# Substitutions in an antibody Fv against a winged helix regulator

The target is a winged helix family transcriptional regulator from Erysipelotrichaceae, possibly a single domain of it.

Target sequence: MMTNYPSKSRYVALEGAIVYDSQTQTIRTPKTIVALTPSERRIVRRLVENQGEVVSREQLMLDLWNTSEYIGEGTLTTHISRLRRKLKRQIGCGLIQTVKGKGYKLPKR

Starting Fv, with heavy (H:) and light (L:) chains each numbered sequentially: VH: EVQLVQSGAEVKKPGASVKVSCKASGYTFTSNYMHWVRQAPGQGLEWMGRINPNSGGTNYAQKFQGRVTMTRDTSISTAYMELSRLRSDDTAVYYCARDGFYYWGQGTLVTVSS VL: QSVLTQPPSVSEAPRQRVTISCSGSSSNMEDDPIHWYQQLPGKAPKLLIYYDNLRPAGVSDRFSGSKSGTSASLAISGLQSEDEADYYCAADPPSSPGLVFGGGTKLTVL

Modelled complex:
Amino acid sequence: MMTNYPSKSRYVALEGAIVYDSQTQTIRTPKTIVALTPSERRIVRRLVENQGEVVSREQLMLDLWNTSEYIGEGTLTTHISRLRRKLKRQIGCGLIQTVKGKGYKLPKR
Amino acid sequence: EVQLVQSGAEVKKPGASVKVSCKASGYTFTSNYMHWVRQAPGQGLEWMGRINPNSGGTNYAQKFQGRVTMTRDTSISTAYMELSRLRSDDTAVYYCARDGFYYWGQGTLVTVSS
Amino acid sequence: QSVLTQPPSVSEAPRQRVTISCSGSSSNMEDDPIHWYQQLPGKAPKLLIYYDNLRPAGVSDRFSGSKSGTSASLAISGLQSEDEADYYCAADPPSSPGLVFGGGTKLTVL
């Protein structure tokens, strides 16, 4: 059963010493804050809400563009790739796993 | 596997300088700040400063401003901390720690004795 | 500079529970995340708790953190001889490029 914890669940643990800050919608480590664009926030929020589970490409496209049509699918891959590279550059870890043929996930801690 | 391996222990006289190295492996060296933290015998941890290995930009704690220099060599994934005009109260173990403060080097004892 | 105050030492018997306090001398404790480090003799610090109460992978759930007002606490339950170490809190103020460490607490398991 998945539930959103109220305002006191501000920080969600990710890999290593990385957190998602649900209040500011940022990814953080001690001393580092990764700001997210609006598109990146939608991706990360969905993945964190389903941490440990695969989120389909279709669901992420709906979150980003209210459609799962063809042009959104190609653009999603680019968004994920750029986000993963940004995370590697700023906190040393790309976080997001590709599940071939199915979608993406953030592993459970 | 991320590893930070530091240079060996040093013995110095007051007035000298020391340069401690920290070699990083298991990740892209330029992606994370490198911090330096020291610990005098029987004392607590004290943050000294950090370097951005990509740009070379630094921030130093006010206490060490003017005496500490942090540098890096990206070709060998190594960060350096140099402390000058050493005094006996600079005797400490010096640690490098990657941004996130999850990965730490093993520490380098610097002894300053008159 | 900001000061984080910890008791210099605490002791407790094996299998019992101990709490180590960390209090700020300023309001930065209320808004700043608190991290906790364990330092075994002769070793580098190891992250135990980050962002007040989260554990990295591999840290036993015998360790827990909490924060209320200007005070934070590390609790260790089911004490074992391997828990004998120094413990440091650290504040993470966003306005600073570094961490602010507490003075440390030596834990003895008797």

None of these binders has been made or tested, and every structure and binding effect is a prediction.

## 1. Mutant L:D31G

Variant L:D31G is predicted to be roughly affinity-preserving. This CDR-L1 position makes no lasting contact with the target as aspartate or glycine, which may explain why the charge is dispensable.

Elsewhere, H:Asn32 gains a hydrogen bond to the backbone of target Ile91, while L:Tyr50 stops resting against target Ile18 and L:Arg55 loses its backbone hydrogen bond to target Arg109. The starting design remains the parent sequence, the best so far and the basis for the next mutant.

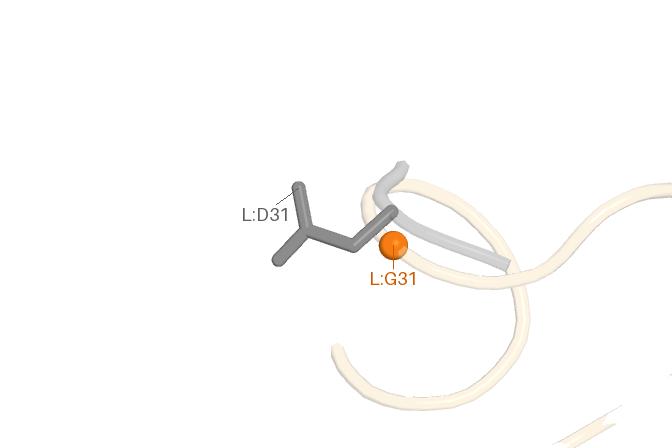
L:D31G has no target residue near enough to draw; close-ups show old side chains in gray, new ones in orange and target residues in blue. In every panel, a dashed line is a polar contact in that particular model; the text goes by what most predictions agree on, which may be fewer bonds.

## 2. Mutant L:L54V

In this model, L:L54V appears to leave the binder no better or worse at binding. In CDR-L2, leucine and valine both lie against target Tyr11, Ala13 and Val19. This hydrophobic strand surface seems to accept either aliphatic side chain, and the parent sequence keeps leucine.

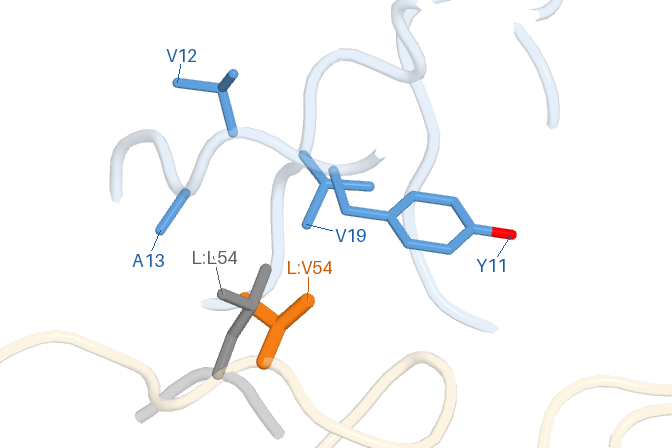
L:L54V with target Tyr11, Val12, Ala13 and Val19.

## 3. Mutant H:Y27N, L:D52H, L:N53E, L:P94T

With H:Y27N, L:D52H, L:N53E and L:P94T applied, predicted binding is enhanced. The clearest local change is in CDR-L2, where L:Asp52 only grazes target Tyr11 but histidine settles against it, plausibly because an imidazole ring suits an aromatic neighbor. H:Asn27 and L:Glu53 make faint new contacts with target Gly92 and Ser9, respectively. L:Thr94 brushes target Arg28 as well as the Lys31 that proline touched.

H:His35 also meets target Lys31, while three hydrogen bonds disappear: H:Asp99 to target Thr32, H:Gly100 to target Pro30 and L:Tyr51 to target Arg28. No single substitution can take the credit, and all four enter the parent sequence.

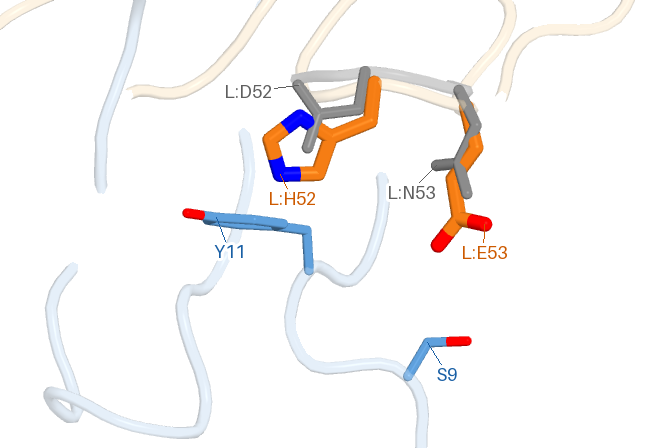
L:D52H and L:N53E with target Ser9 and Tyr11.

## 4. Mutant H:G100S

Variant H:G100S is predicted to be strongly affinity-lowering, and the model cannot place it reliably on the target. The CDR-H3 glycine lightly touches target Ala17, Thr29 and Pro30. Even serine may be too large here, or the loop may need a backbone conformation that favors glycine. The substitution is discarded.

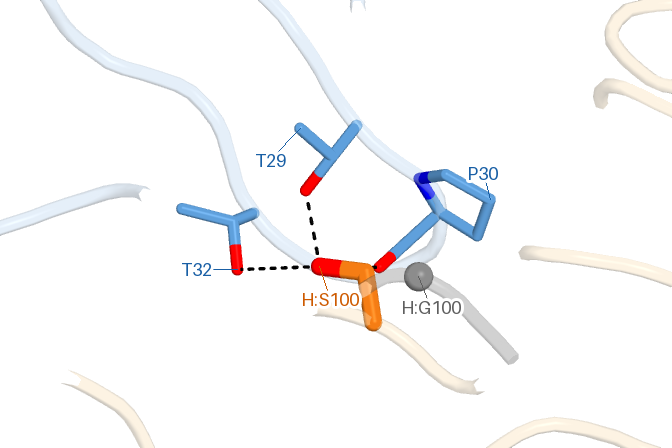
H:G100S with target Thr29, Pro30 and Thr32.

## 5. Mutant L:L54V

In this model, L:L54V appears to leave the current parent sequence better at binding. Leucine now reaches only target Tyr11 and Ala13, and valine restores the contact with Val19. L:Tyr50 also gains contact with target Pro30, while H:His35 leaves target Lys31.

The same substitution was neutral in mutant 2, so the compact, branched side chain probably helps only in its altered surroundings. Valine is carried forward.

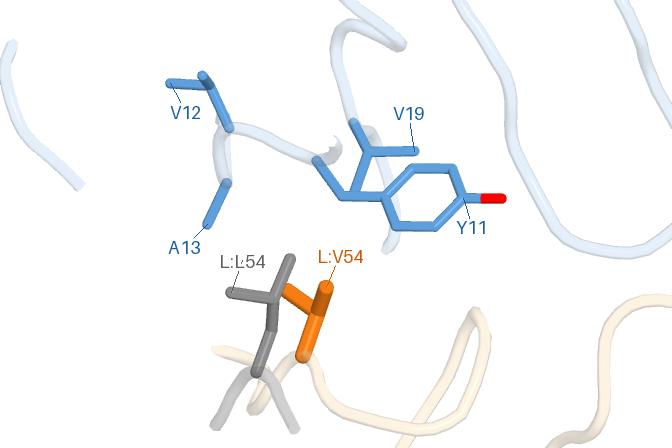
L:L54V with target Tyr11, Val12, Ala13 and Val19.

## 6. Mutant L:P56S

With L:P56S applied, predicted binding is about maintained. The CDR-L2 proline skims target Gly16 and Arg109, and serine skims only Arg109, to which L:Tyr50 gains a hydrogen bond. This marginal position seems not to need the rigid ring, but the parent sequence stays unchanged.

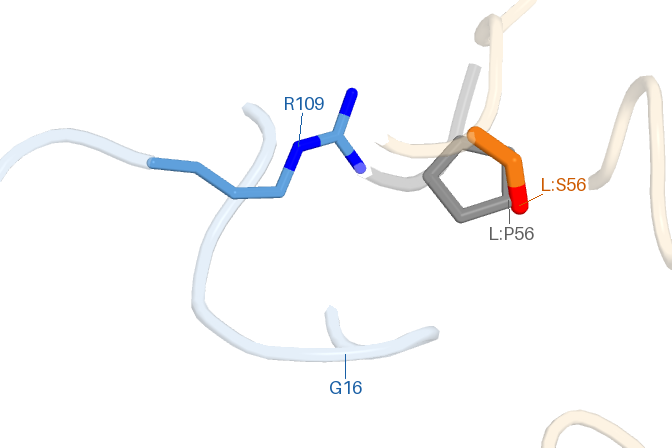
L:P56S with target Gly16 and Arg109.

## 7. Mutant H:S31H, L:Y51M, L:D92W, L:P93E

The variant combining H:S31H, L:Y51M, L:D92W and L:P93E is predicted to be strongly affinity-lowering, with no dependable bound structure. In the parent sequence, L:Tyr51 covers target Tyr11, Val19, Arg28 and Thr29 and hydrogen-bonds to the Thr29 backbone. L:Asp92 forms a salt bridge with target Lys31, which the L:Pro93 backbone also holds. H:Ser31 only skirts the target helix around Arg89.

Methionine lacks tyrosine's ring and hydroxyl, and tryptophan cannot form a salt bridge. Either loss could matter, and none of the four is kept.

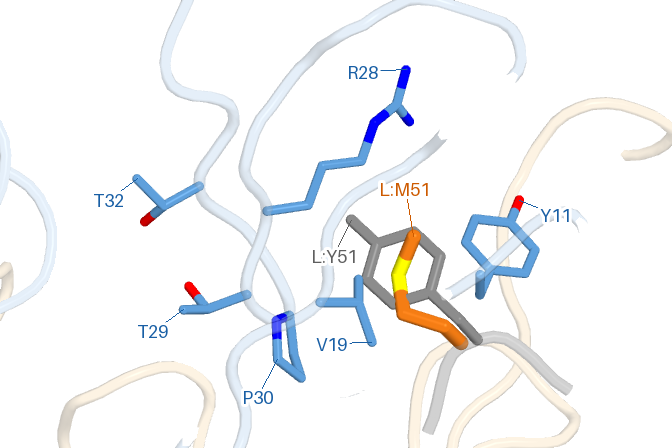
L:Y51M, laid onto the parent pose, with target Tyr11, Val19, Arg28, Thr29, Pro30 and Thr32.

## 8. Mutant L:Y50L, L:R55Y, L:P56M, L:T94S

In this model, L:Y50L, L:R55Y, L:P56M and L:T94S appear to leave the binder worse at binding. The framework residue L:Tyr50 hydrogen-bonds to the backbone of target Gly16 and Ile18. Leucine still lies against target Ala17, Val19 and Pro30 but loses Ile18 and both bonds. L:Tyr55 keeps the backbone bond to target Arg109, L:Met56 makes only glancing contacts, and L:Ser94 loses a faint touch on target Ile33.

L:Leu47, L:Tyr51 and L:Asp92 also lose packing against target Ala17, Thr29 and Lys31, respectively. The missing hydroxyl at L:50 is a likely cause, though it is not isolated. The set is dropped.

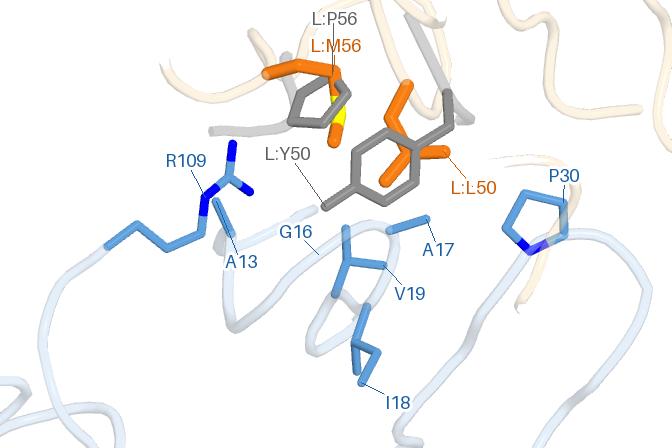
L:Y50L and L:P56M with target Ala13, Gly16, Ala17, Ile18, Val19, Pro30 and Arg109.

## 9. Mutant H:S31A, H:F101R, L:R55Y, L:D92Y

With H:S31A, H:F101R, L:R55Y and L:D92Y applied, predicted binding is greatly reduced, and no credible complex emerges. The mutant removes the L:Asp92 salt bridge to target Lys31 and replaces H:Phe101, which grazes that lysine, with a positive residue. Lost attraction and added repulsion may combine. H:Ser31 and L:Arg55 offer only light or backbone contacts and seem less likely causes. The parent sequence stands.

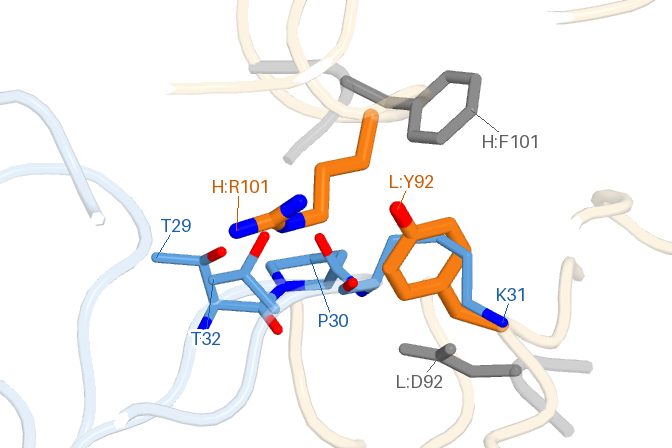
L:D92Y and H:F101R, laid onto the parent pose, with target Thr29, Pro30, Lys31 and Thr32.

## 10. Mutant L:P33A

Variant L:P33A is predicted to be affinity-lowering. Neither residue maintains contact with the target, so contacts do not explain the result. Proline may help hold CDR-L1 in shape, and it is retained.

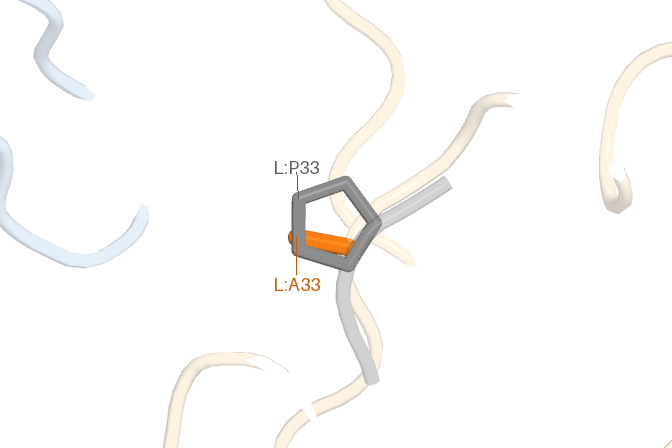
L:P33A, with no target residue near enough to draw.

## 11. Mutant H:N27W, L:Y50D, L:Y51F, L:S96G

In this model, H:N27W, L:Y50D, L:Y51F and L:S96G appear to leave the binder much worse at binding, without a trustworthy pose. Aspartate at L:50 would put a charge against hydrophobic target Ala17, Ile18 and Val19, and phenylalanine at L:51 lacks the hydroxyl that can bond to the target Thr29 backbone. H:Asn27 is off the interface, and L:Ser96 holds target Lys31 through its backbone. The tyrosines are therefore the likelier explanation, and all four substitutions are discarded.

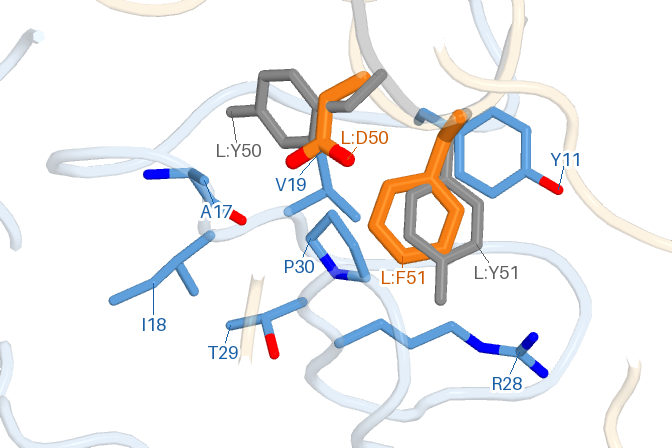
L:Y50D and L:Y51F, laid onto the parent pose, with target Tyr11, Ala17, Ile18, Val19, Arg28, Thr29 and Pro30.

## 12. Mutant H:G100F, H:Y102A, L:S96T, L:G98S

With H:G100F, H:Y102A, L:S96T and L:G98S applied, predicted binding falls sharply, and the bound arrangement is uncertain. Phenylalanine adds bulk beside target Thr29 and Pro30, where even serine was poorly tolerated. Alanine removes the H:Tyr102 ring from target Gly16 and Ala17, and both CDR-L3 substitutions enlarge residues next to target Lys31. Losing H:Gly100 might be enough by itself. Nothing is carried forward.

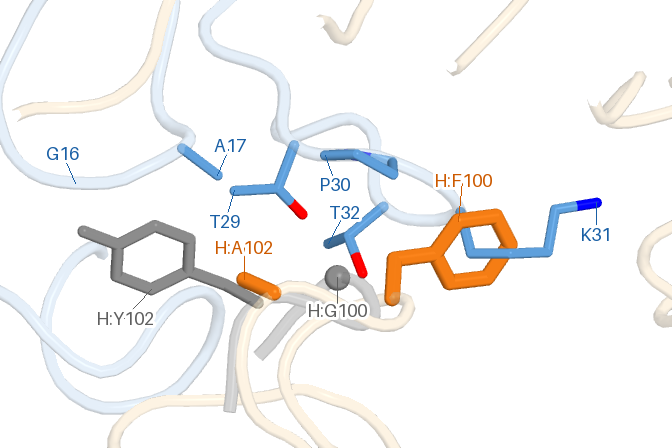
H:G100F and H:Y102A, laid onto the parent pose, with target Gly16, Ala17, Thr29, Pro30, Lys31 and Thr32.

## 13. Mutant H:G57D

Variant H:G57D is predicted to be affinity-lowering. This CDR-H2 position stays clear of the target before and after, so any effect is probably indirect, perhaps through loop shape. Glycine stays.

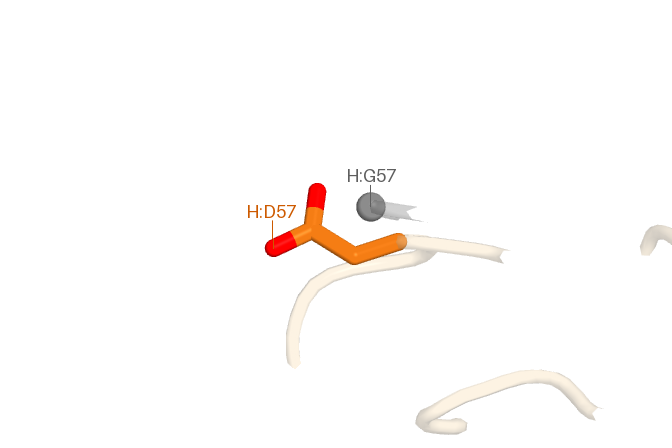
H:G57D, with no target residue near enough to draw.

## 14. Mutant H:N27H, L:H35K, L:Y50L, L:E53L

In this model, H:N27H, L:H35K, L:Y50L and L:E53L appear to leave the binder much worse at binding, and its placement is unreliable. Leucine again removes the L:Tyr50 hydroxyl. The mutant also replaces L:His35, which rests on target Pro30, and L:Glu53, which here lies against target Tyr11, while H:Asn27 has no contact to lose. A lysine at L:35 might be unwelcome so near target Lys31, but the effects cannot be separated. The set is dropped.

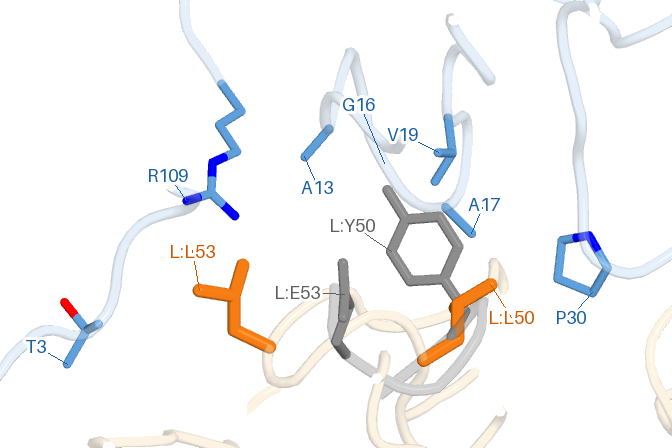
L:Y50L and L:E53L with target Thr3, Ala13, Gly16, Ala17, Val19, Pro30 and Arg109.

## 15. Mutant H:S31V, H:Y102S, L:P93L, L:G98E

With H:S31V, H:Y102S, L:P93L and L:G98E applied, predicted binding is reduced. H:Val31 sits firmly against target residues Lys88 to Gly92, which serine at most brushed. L:Leu93 keeps the backbone hydrogen bond to target Lys31, and L:Glu98 forms one too.

However, H:Ser102 hardly reaches target Ala17, where tyrosine covered both it and Gly16. L:Leu47 also loses target Ala17, and L:Asp92 loses target Pro30. Added contact at the helix apparently fails to offset these central losses, and the parent sequence is unchanged.

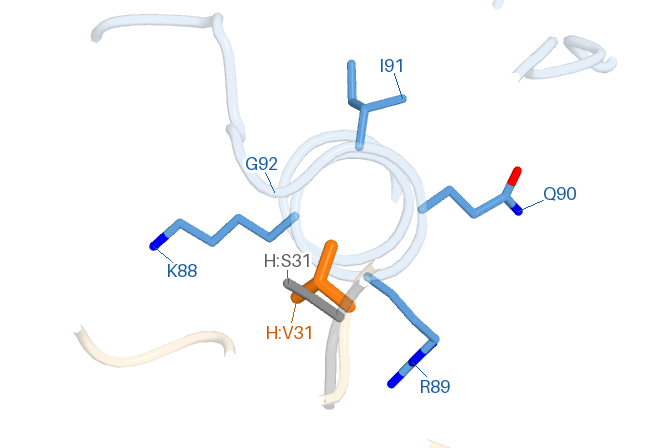
H:S31V with target Lys88, Arg89, Gln90, Ile91 and Gly92.

## 16. Mutant H:G100F, L:H52N, L:P56S, L:P93S

The variant combining H:G100F, L:H52N, L:P56S and L:P93S is predicted to be strongly affinity-lowering and yields no convincing pose. L:P56S was neutral alone, L:His52 touches target Tyr11 only lightly here, and L:Pro93 binds target Lys31 through its backbone. Suspicion again falls on crowding at H:100, beside target Thr29 and Pro30. None of the four is kept.

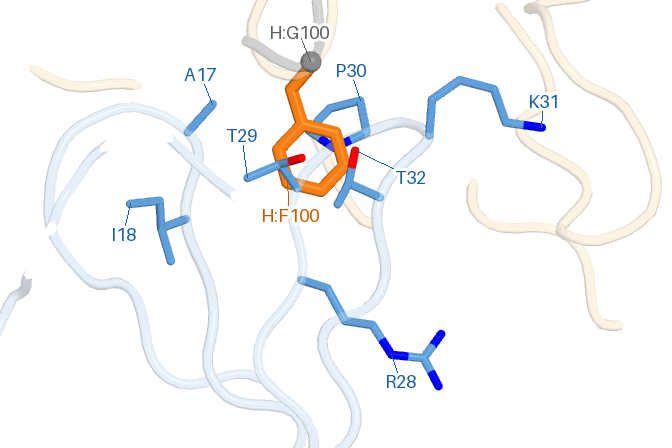
H:G100F, laid onto the parent pose, with target Ala17, Ile18 and Arg28 through Thr32.

## 17. Mutant H:R98K

In this model, H:R98K appears to leave the binder better at binding. Neither residue engages the target, so the contacts offer no explanation. Lysine keeps the positive charge at the base of CDR-H3 and may subtly reposition the loop. It joins the parent sequence.

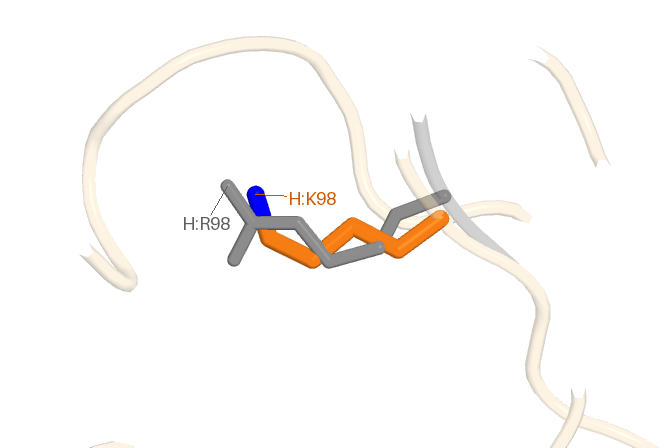
H:R98K, with no target residue near enough to draw.

## 18. Mutant L:E53R

With L:E53R applied, predicted binding is reduced. Glutamate grazes target Tyr11, whereas arginine makes no lasting contact. L:Val54 also loses Tyr11, and L:Gly98 loses its backbone hydrogen bond to target Lys31, although H:His35 gains contact with that lysine. The charge reversal may be unfavorable near target Lys8 and Arg10. Glutamate is retained.

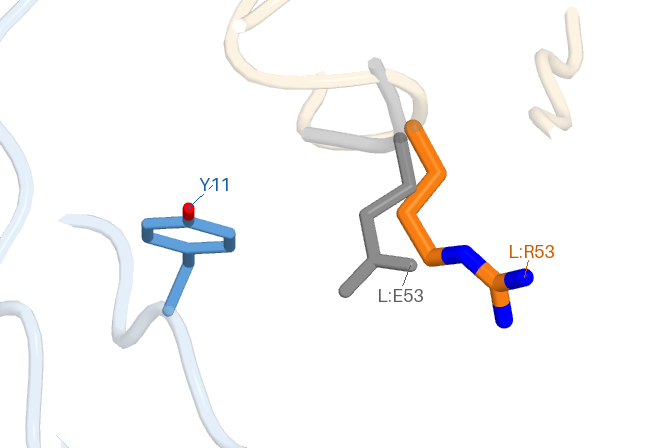
L:E53R with target Tyr11.

## What the predictions favor

The best design is mutant 17, carrying H:Y27N, H:R98K, L:D52H, L:N53E, L:L54V and L:P94T. It is predicted to bind far better than the starting Fv, with moderate confidence in the modelled interface.

Final sequence: VH: EVQLVQSGAEVKKPGASVKVSCKASGNTFTSNYMHWVRQAPGQGLEWMGRINPNSGGTNYAQKFQGRVTMTRDTSISTAYMELSRLRSDDTAVYYCAKDGFYYWGQGTLVTVSS VL: QSVLTQPPSVSEAPRQRVTISCSGSSSNMEDDPIHWYQQLPGKAPKLLIYYHEVRPAGVSDRFSGSKSGTSASLAISGLQSEDEADYYCAADPTSSPGLVFGGGTKLTVL

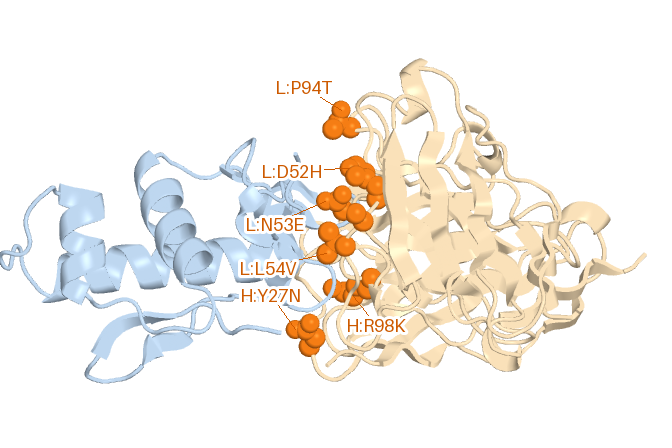
The final complex, with the target in pale blue, the binder in pale orange and side chains that differ from the start as orange spheres.

The light chain carries most of the interface. The predictions favor tyrosines at L:50 and L:51, whose rings cover the target surface around Val19 and whose hydroxyls can reach its backbone. Beside them, they favor compact valine at L:54 against target Tyr11, Ala13 and Val19, with histidine at L:52 and glutamate rather than arginine at L:53.

Target Pro30 and Lys31 form the other focus. L:His35 rests on the proline, while the lysine is held by acidic L:Asp92, hydrophobic H:Phe101 and L:Leu99, and the CDR-L3 backbone. An aromatic residue at H:102 covers target Gly16 and Ala17. These preferences rest largely on contacts and combined substitutions, so they are less certain.

Single substitutions support glycine at H:100 and, away from the target, lysine at H:98, proline at L:33 and glycine at H:57. The predictions disfavor any bulk at H:100, loss of the interface tyrosines, and removal of negative charge or addition of positive charge beside target Lys31.